The surface covered by this antibody was a patch of beta strands and connecting loops, with exposed aromatic rings among charged side chains. It belonged to a translation elongation factor-like protein from an unclassified member of Candidatus Micrarchaeota. All structures and outcomes here came from a predictive model, and real binding may differ.

The target: MEKTEVGKVFNYFAKIGVAAINLTGDLKAGNRIYVESSEPFEQTVESMQIEHETVREAKAGDGIGMKMAKPCHKGNRIYKIVE

The starting heavy and light variable domains: VH: EVQLQQSGPELVKPGASVKMSCKASGYTFTSPYMHWVKQKPGQGLEWIGYINTNRGDTKYNEKFKGKATLTSDKSSSTAYMELSSLTSEDSAVYYCARLPFDSYWGQGTLVTVSA VL: DIVMTQSPATLSVTPGDRVSLSCRASQSVEKYLHWYRQKSHESPRLLIKYVSDLESGIPSRFSGSGSGSDFTLSINSVEPEDVGVYYCQNSDGGSTTFGSGTKLEIK

In silico complex, binder last:
């Protein structure tokens, strides 16, 4: 399975299940990602937020909020899965 | 730990422009968005806009379009705000801040517009 | 634009009192509501994010609640160091709005 690092978590809000992520690569709704947490997992990007505005696409250099399927924490790397 | 250091106070004449700075230090994993907030003496907080310090994209409160211009210099980790055509209504403390994913605020820059 | 109205404008209390500060939005906001305290001659400091999530290093006497357009910051037992102006803040659609503020004073 080929994957490319596209971001790193800089904050996580456990009560609402949202990770704040600094992007180093582009993401779109529908992309598959791999989250390198203590219990690594995959998920589909369903929605993203830039400053609490829902967006379908985000670029390298953006900070985003994303609902996460499982807990993560600051420093966890985010990879886009190449399919 | 992130620290935001703003430039010193400014005393300026009506009709002039002023450019202030906000230098970020110590951060590695923070929001790329730098917000600017106005506070007139004895009054509340008023949002001016933000800049994505990685890409230069901006969003402004409509009230401040044409008044404020936000820029950044990634190489020096410094964000700037320029205020143009100054009037006494622009006399205020101006804060830079990383909101709200990471809440770091600068110490404020006092601008006094006086004839 | 969303207007954030806080009440009361000024609240004078005795140390140990239980207090509640109100923030009302002009339209329903999702859970993007945050609370700050600004002490005299200082920058605002985040207390509570996303309605009820207490910021690290903030005393447990602070709590937040609410939904829709009505939100409350509660201080269980006010201490003298809590003097300052409290602001609610909403971010919606990429824009940010601060509330009108509540000044907390100690008798």
């Amino acid at each position: 399975m080929e994957k490319t690092e596209v971001g790193k978590v800089f904050n996580y809000f456990a009560k609402i299940g949202v990770a704040a992520i600094n992007l180093t690569g582009d993401l779109k709704a529908g992309n598959r990602i791999y989250v390198e947490s203590s219990e690594p997992f995959e998920q589909t990007v369903e929605s993203m937020q830039i400053e609490h505005e829902t967006v379908r696409e985000a670029k390298a250099g953006d900070g985003i909020g994303m609902k996460m399927a499982k807990p993560c924490h600051k420093g966890n790397r985010i990879y886009k899965i190449v399919e | 730990e992130v620290q935001l250091q703003q430039s010193g106070p400014e005393l300026v004449k009506p009709g002039a422009s002023v450019k202030m700075s906000c230098k970020a230090s110590g951060y590695t994993f923070t929001s790329p968005y730098m917000h600017w907030v106005k506070q007139k003496p004895g009054q509340g907080l008023e949002w001016i806009g933000y800049i994505n310090t990685n890409r230069g994209d901006t969003k402004y409160n409509e009230k401040f379009k044409g008044k404020a211009t936000l820029t950044s210099d990634k190489s020096s980790s410094t964000a700037y705000m320029e205020l143009s055509s100054l009037t006494s209504e622009d006399s205020a403390v101006y804060y830079c801040a990383r909101l709200p994913f990471d809440s770091y605020w600068g110490q404020g820059t006092l601008v006094t517009v006086s004839a | 634009d969303i207007v954030m109205t806080q009440s009361p404008a000024t609240l004078s209390v005795t140390p140990g009192d239980r207090v509640s500060l109100s923030c009302r939005a002009s339209q329903s906001v999702e859970k993007y509501l945050h609370w700050y305290r600004q002490k005299s001659h200082e920058s605002p400091r985040l207390l509570i994010k996303y309605v009820s999530d207490l910021e690290s290093g903030i005393p447990s006497r602070f709590s937040g609640s609410g939904s829709g357009s009505d939100f409350t910051l509660s201080i269980n037992s006010v201490e003298p160091e809590d003097v300052g102006v409290y602001y609610c803040q909403n971010s919606d659609g990429g824009s940010t709005t601060f509330g009108s503020g509540t000044k907390l004073e100690i008798k």

Numbering ran sequentially along each chain, without an antibody scheme. Each step was compared with the parent, the best design up to that point.

The first step made two replacements: heavy Asp102 to Glu and light Tyr32 to Leu. The aspartate had rested against target Phe10, while the tyrosine hydrogen-bonded to target Gln49 and leaned on His52. The pair came out far behind in the prediction, with no reliable placement on the target. Leucine could not supply that hydrogen bond, but either replacement might have been responsible.

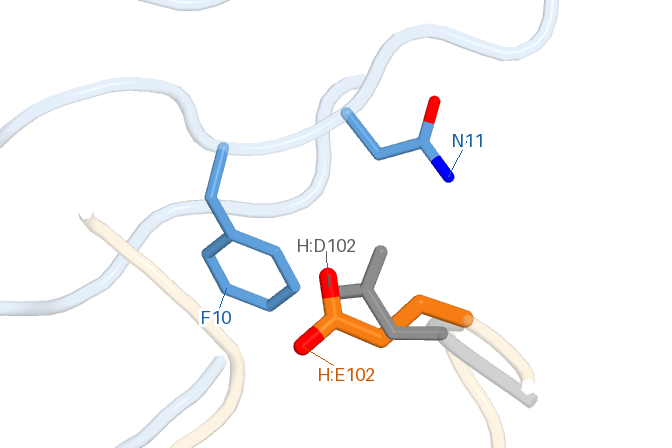
Heavy Asp102 to Glu near target Phe10 and Asn11, with the old side chain gray, the new one orange and target residues blue. Here and below, any dashes link polar atoms that lie close in one sampled model; a bond that most other predictions lack is treated as absent in the text.

Next came light Gly93 to Asn, where the glycine had only grazed target His52 and Glu53. The ranking stayed about level, and the parent was kept. Asn93 made a backbone-to-backbone hydrogen bond with target His52, while heavy Asp102 lost touch with target Phe10. A neutral side chain seemed tolerable here.

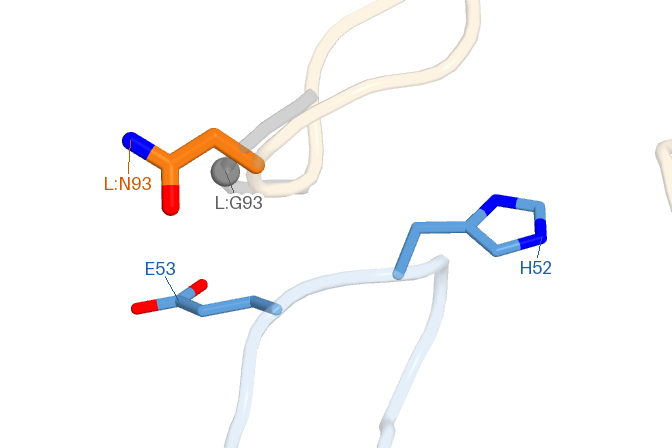
Light Gly93 to Asn beside target His52 and Glu53.

Heavy Lys59 to Asn changed a residue in faint contact with target Glu53. It ranked far worse, and the model could not settle on a complex. So slight a contact hardly explained this, although the positive charge may have mattered near an acidic stretch of target.

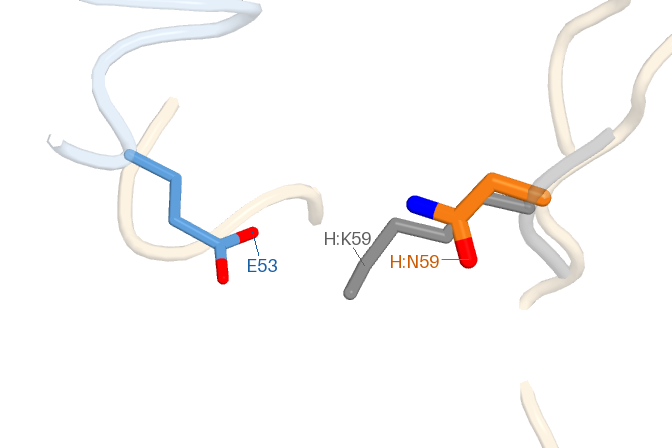
Heavy Lys59 to Asn near target Glu53.

The following step paired light Asp53 to Leu with light Gly94 to His. Asp53 had lain against target Lys15, and Gly94 had shared a backbone hydrogen bond with target Glu51. This design fell far behind, without a dependable binding position. Lost charge attraction and crowding were both plausible, and could not be separated.

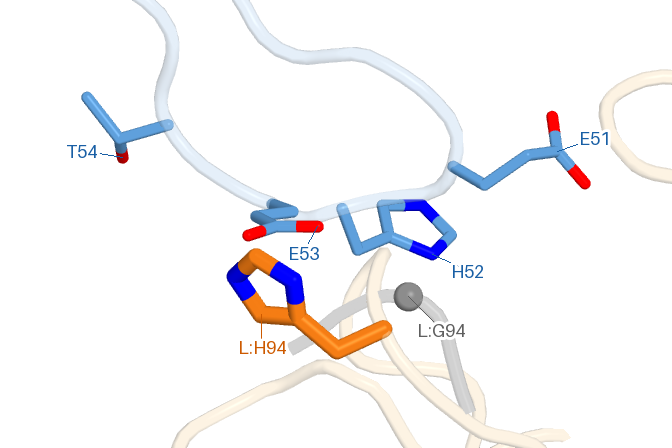
Light Gly94 to His, overlaid on the parent's pose, with target Glu51, His52, Glu53 and Thr54.

Light Gly93 to Asp returned to the glycine that skimmed target His52 and Glu53. The prediction put it far behind and gave no trustworthy complex. Since the similarly sized asparagine had been tolerated, the likely cause was negative charge close to target Glu51 and Glu53.

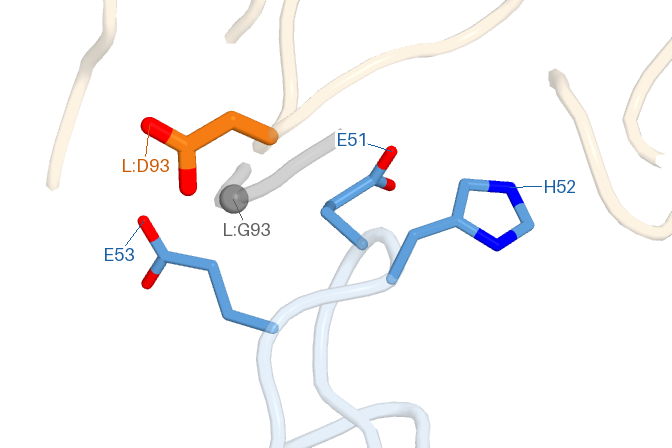
Light Gly93 to Asp with target Glu51, His52 and Glu53.

Light Asp53 to Gly removed the side chain adjoining target Lys15. It ranked much worse, with its placement left uncertain. The aspartate may have offered the lysine a complementary charge, or glycine may have loosened the loop.

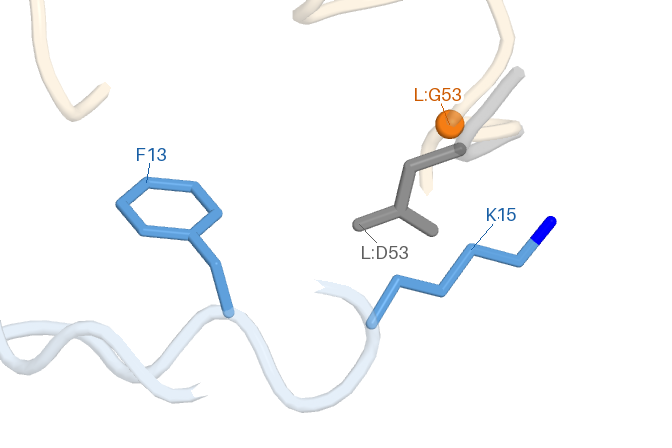
Light Asp53 to Gly near target Phe13 and Lys15.

Then light Tyr50 to Leu was combined with light Asp53 to Trp. Tyr50 had nestled among target Phe13, Ile16 and His52, hydrogen-bonding to the histidine, and Asp53 had met target Lys15. Together they came out far behind, yielding no convincing complex. Both removed polar groups that apparently suited their neighbors, so neither could be singled out.

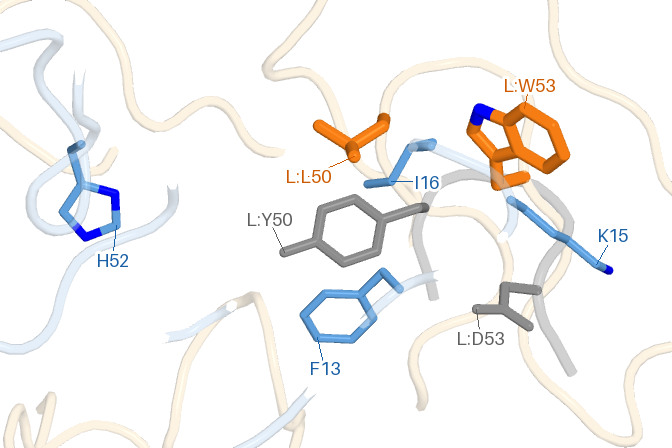
Light Tyr50 to Leu and Asp53 to Trp, with target Phe13, Lys15, Ile16 and His52.

Heavy Tyr33 to Trp enlarged a ring that lay against target Ile50, Glu51 and Gly63 and hydrogen-bonded to the Gly63 backbone. The ranking was far worse, and no clear binding position emerged. The broader ring probably fitted poorly in a space that suited tyrosine.

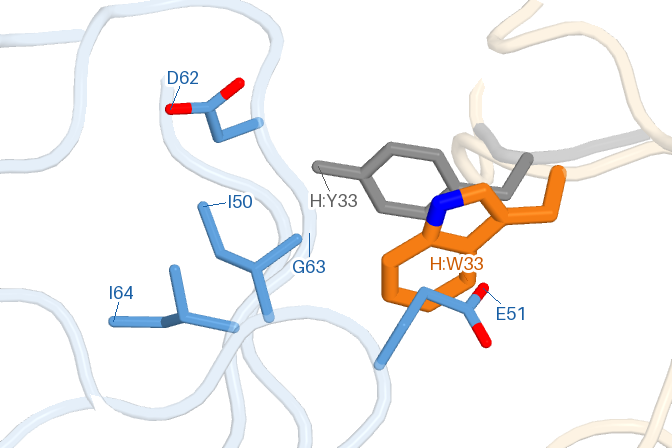
Heavy Tyr33 to Trp among target Ile50, Glu51, Asp62, Gly63 and Ile64.

Heavy Phe29 to Glu replaced a ring touching target Lys8, Phe10 and Lys74. It came out ahead in the prediction and became the parent. Glu29 only brushed those residues and target Asn22. Elsewhere, heavy Lys59 gained a salt bridge to target Glu53, and heavy Asp102 lost its contact with target Phe10. An acid between two lysines was chemically reasonable, but such light contacts left the gain partly unexplained.

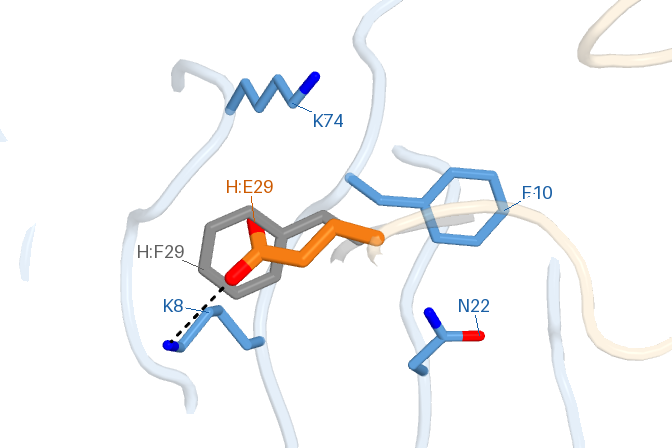
Heavy Phe29 to Glu with target Lys8, Phe10, Asn22 and Lys74.

On that background, heavy Tyr33 to Ile altered the residue covering target Ile50, Glu51 and Gly63. It ranked far worse, and the model found no secure arrangement. A short, branched side chain presumably could not span the same surface.

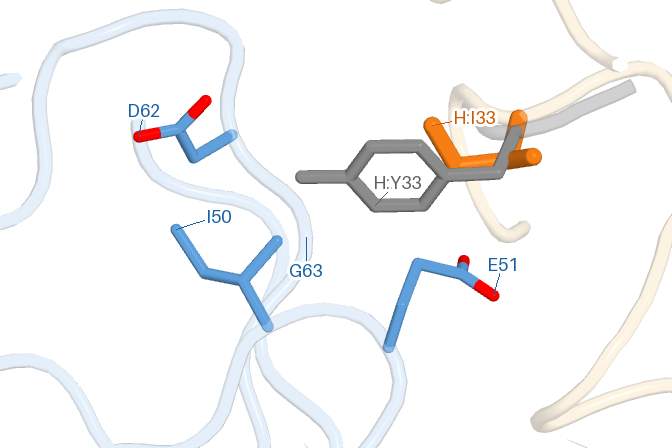
Heavy Tyr33 to Ile near target Ile50, Glu51, Asp62 and Gly63.

Light Tyr50 to Lys exchanged the ring that met target Phe13, Ile16 and His52 for a flexible, charged chain. The design landed far behind, its position on the target unresolved. As with the earlier leucine, losing the ring and its hydrogen bond to the histidine was a likely cost.

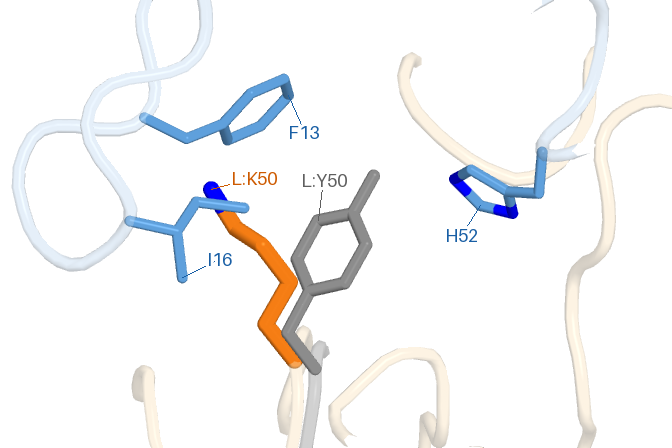
Light Tyr50 to Lys, overlaid on the parent's pose, with target Phe13, Ile16 and His52.

Light Gly94 to Ile added bulk where the parent lightly touched target Glu51, His52 and Glu53. This ranked worse. Ile94 held no consistent contact, and target His52 lost its hydrogen bonds to light Tyr50, Ser91 and Gly93. The heavy chain picked up contacts with target Asn22, Glu51 and Ile64, apparently too little to compensate. The larger residue may have pushed the light chain away from the histidine.

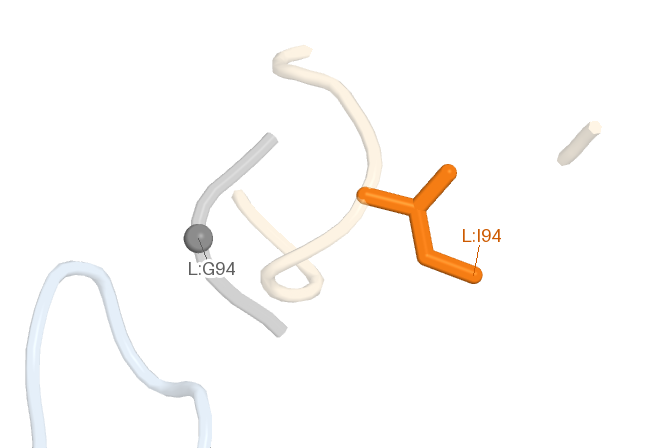
Light Gly94 to Ile, with the old binder overlaid on the new pose and no target residue near enough to draw.

Heavy Pro100 to Ser changed a residue resting on target His52. It ranked better and was carried forward alongside heavy Glu29. Ser100 kept that contact and also touched and hydrogen-bonded to target Glu51, while heavy Phe101 reached target Ile64 and Gly65. Serine offered the carboxylate a hydrogen-bond donor that proline lacked, and a freer backbone perhaps let the neighboring ring settle.

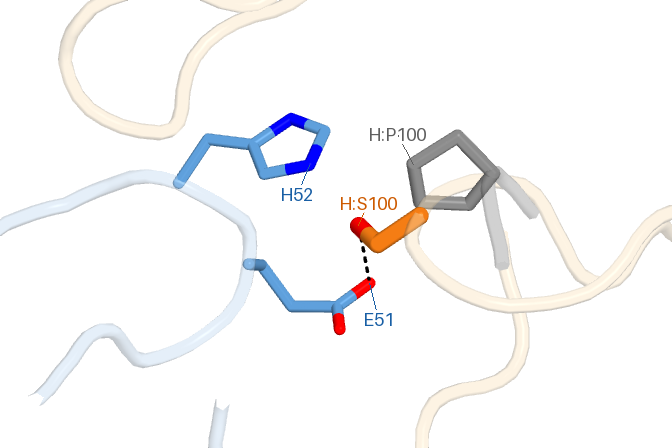
Heavy Pro100 to Ser beside target Glu51 and His52.

Another step joined heavy Asn52 to His with light Ser91 to Ala. The asparagine had hydrogen-bonded to target Asp62 and the Gly61 backbone, and the serine to target His52. The prediction placed the pair far behind. The new histidine kept only the Gly61 bond, and the alanine touched target His52 without bonding. Heavy Asn54 also let go of target Gly61, and heavy Ser31 traded target Phe10 for Glu51. The lost hydrogen bonds probably mattered, though each replacement's share was unknown.

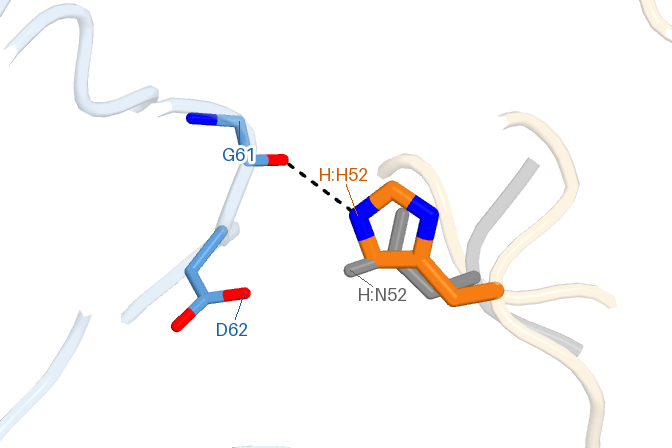
Heavy Asn52 to His near target Gly61 and Asp62.

Heavy Tyr33 to Thr then came with light Lys49 to Gly. The tyrosine had covered target Ile50, Glu51 and Gly63, and the lysine had leaned on target Phe13. The result ranked far worse. Thr33 hydrogen-bonded to target Glu51 but reached neither Ile50 nor Gly63, Gly49 made no lasting contact, and heavy Arg55 slipped off target Lys59 and Gly61. Together the smaller residues seemed to leave too much surface uncovered.

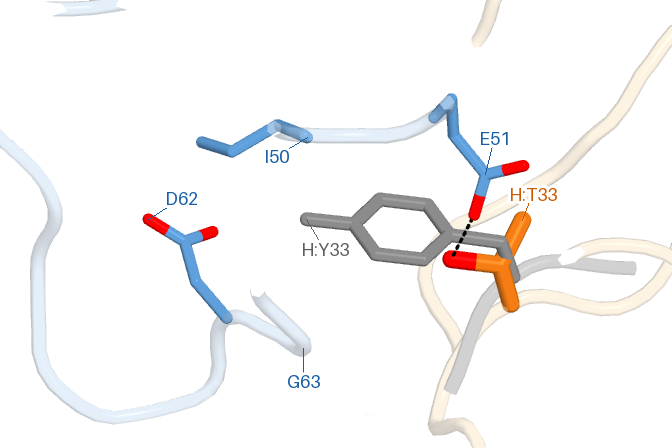
Heavy Tyr33 to Thr with target Ile50, Glu51, Asp62 and Gly63.

Heavy Tyr33 to Phe was tried with light Gly93 to Lys. In the parent, the tyrosine lay on target Ile50, Glu51 and Gly63, and the glycine's backbone bonded to that of target His52. This design came out far behind. Both new residues preserved those contacts, while heavy Ser100 lost its packing against target Glu51 and light Ser91 gained a backbone bond to target His52. These small shifts did not explain the drop, which could have come from the missing hydroxyl or the added lysine.

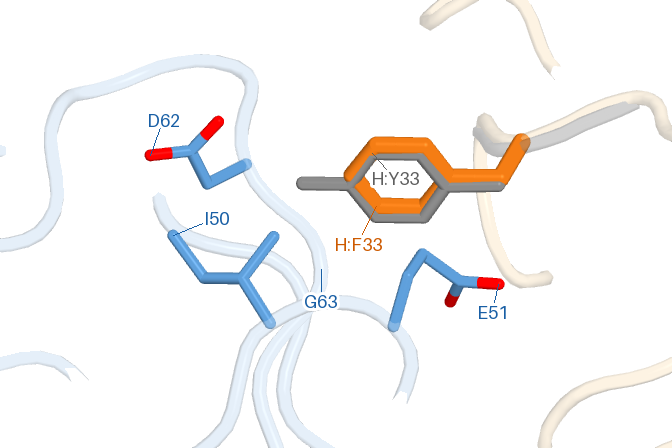
Heavy Tyr33 to Phe with target Ile50, Glu51, Asp62 and Gly63.

Heavy Glu29 to Leu was paired with light Ser52 to Asp. The glutamate by then formed a salt bridge with target Lys8, and the serine had a backbone hydrogen bond to target Lys15. The pair came out ahead, and both were kept. Leu29 fitted against target Lys8, Phe10 and Lys74, while Asp52 retained the backbone bond and added a salt bridge to target Lys15. Heavy Glu1 also paired with target Lys74, although heavy Phe101 lost target Ile64. Either the renewed nonpolar contact or the new charge pairs could have driven the gain.

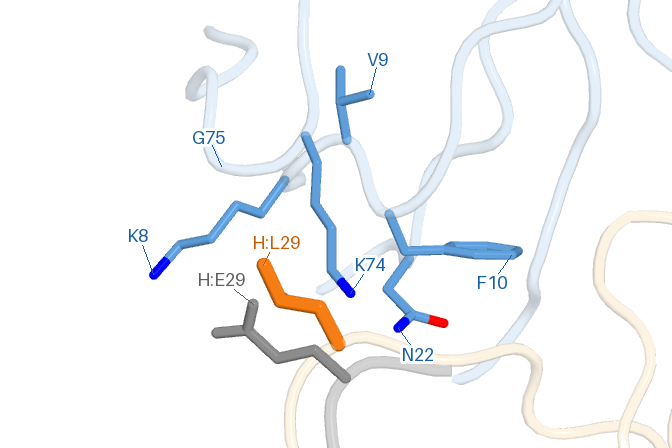
Heavy Glu29 to Leu with target Lys8, Val9, Phe10, Asn22, Lys74 and Gly75.

That design was the best overall, carrying heavy Phe29 to Leu, heavy Pro100 to Ser and light Ser52 to Asp. It ranked far better than the start, with a confidently predicted interface.

Its sequences: VH: EVQLQQSGPELVKPGASVKMSCKASGYTLTSPYMHWVKQKPGQGLEWIGYINTNRGDTKYNEKFKGKATLTSDKSSSTAYMELSSLTSEDSAVYYCARLSFDSYWGQGTLVTVSA VL: DIVMTQSPATLSVTPGDRVSLSCRASQSVEKYLHWYRQKSHESPRLLIKYVDDLESGIPSRFSGSGSGSDFTLSINSVEPEDVGVYYCQNSDGGSTTFGSGTKLEIK

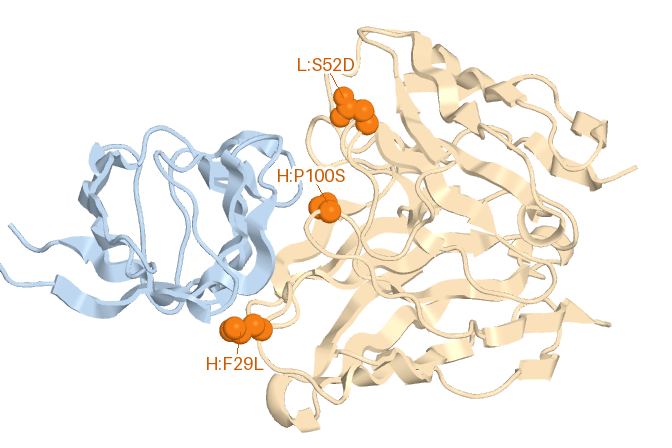
The whole final complex, with the target pale blue, the binder pale orange and side chains that differ from the start as orange spheres.

What the predictions favored on this target was aromatic coverage backed by well-placed polar partners. Heavy Tyr33 covered target Ile50, Glu51 and Gly63, and light Tyr50 met target Phe13, Ile16 and His52; every design replacing either ranked far worse. Heavy Phe101, never varied, spanned target Phe10, Phe13 and Ala20. Target Glu51 suited a small donor at heavy 100, while target Asp62, His52 and Gln49 took hydrogen bonds from heavy Asn52, light Ser91 and light Tyr32, respectively.

Around the edges, the predictions favored complementary charge: aspartates at light 52 and 53 near target Lys15, and lysine at heavy 59 facing target Glu53. Heavy 29 was more permissive, accepting glutamate or, alongside light Asp52, leucine. They argued against an acid at light 93, bulk at light 94, and giving up either of the two central tyrosines.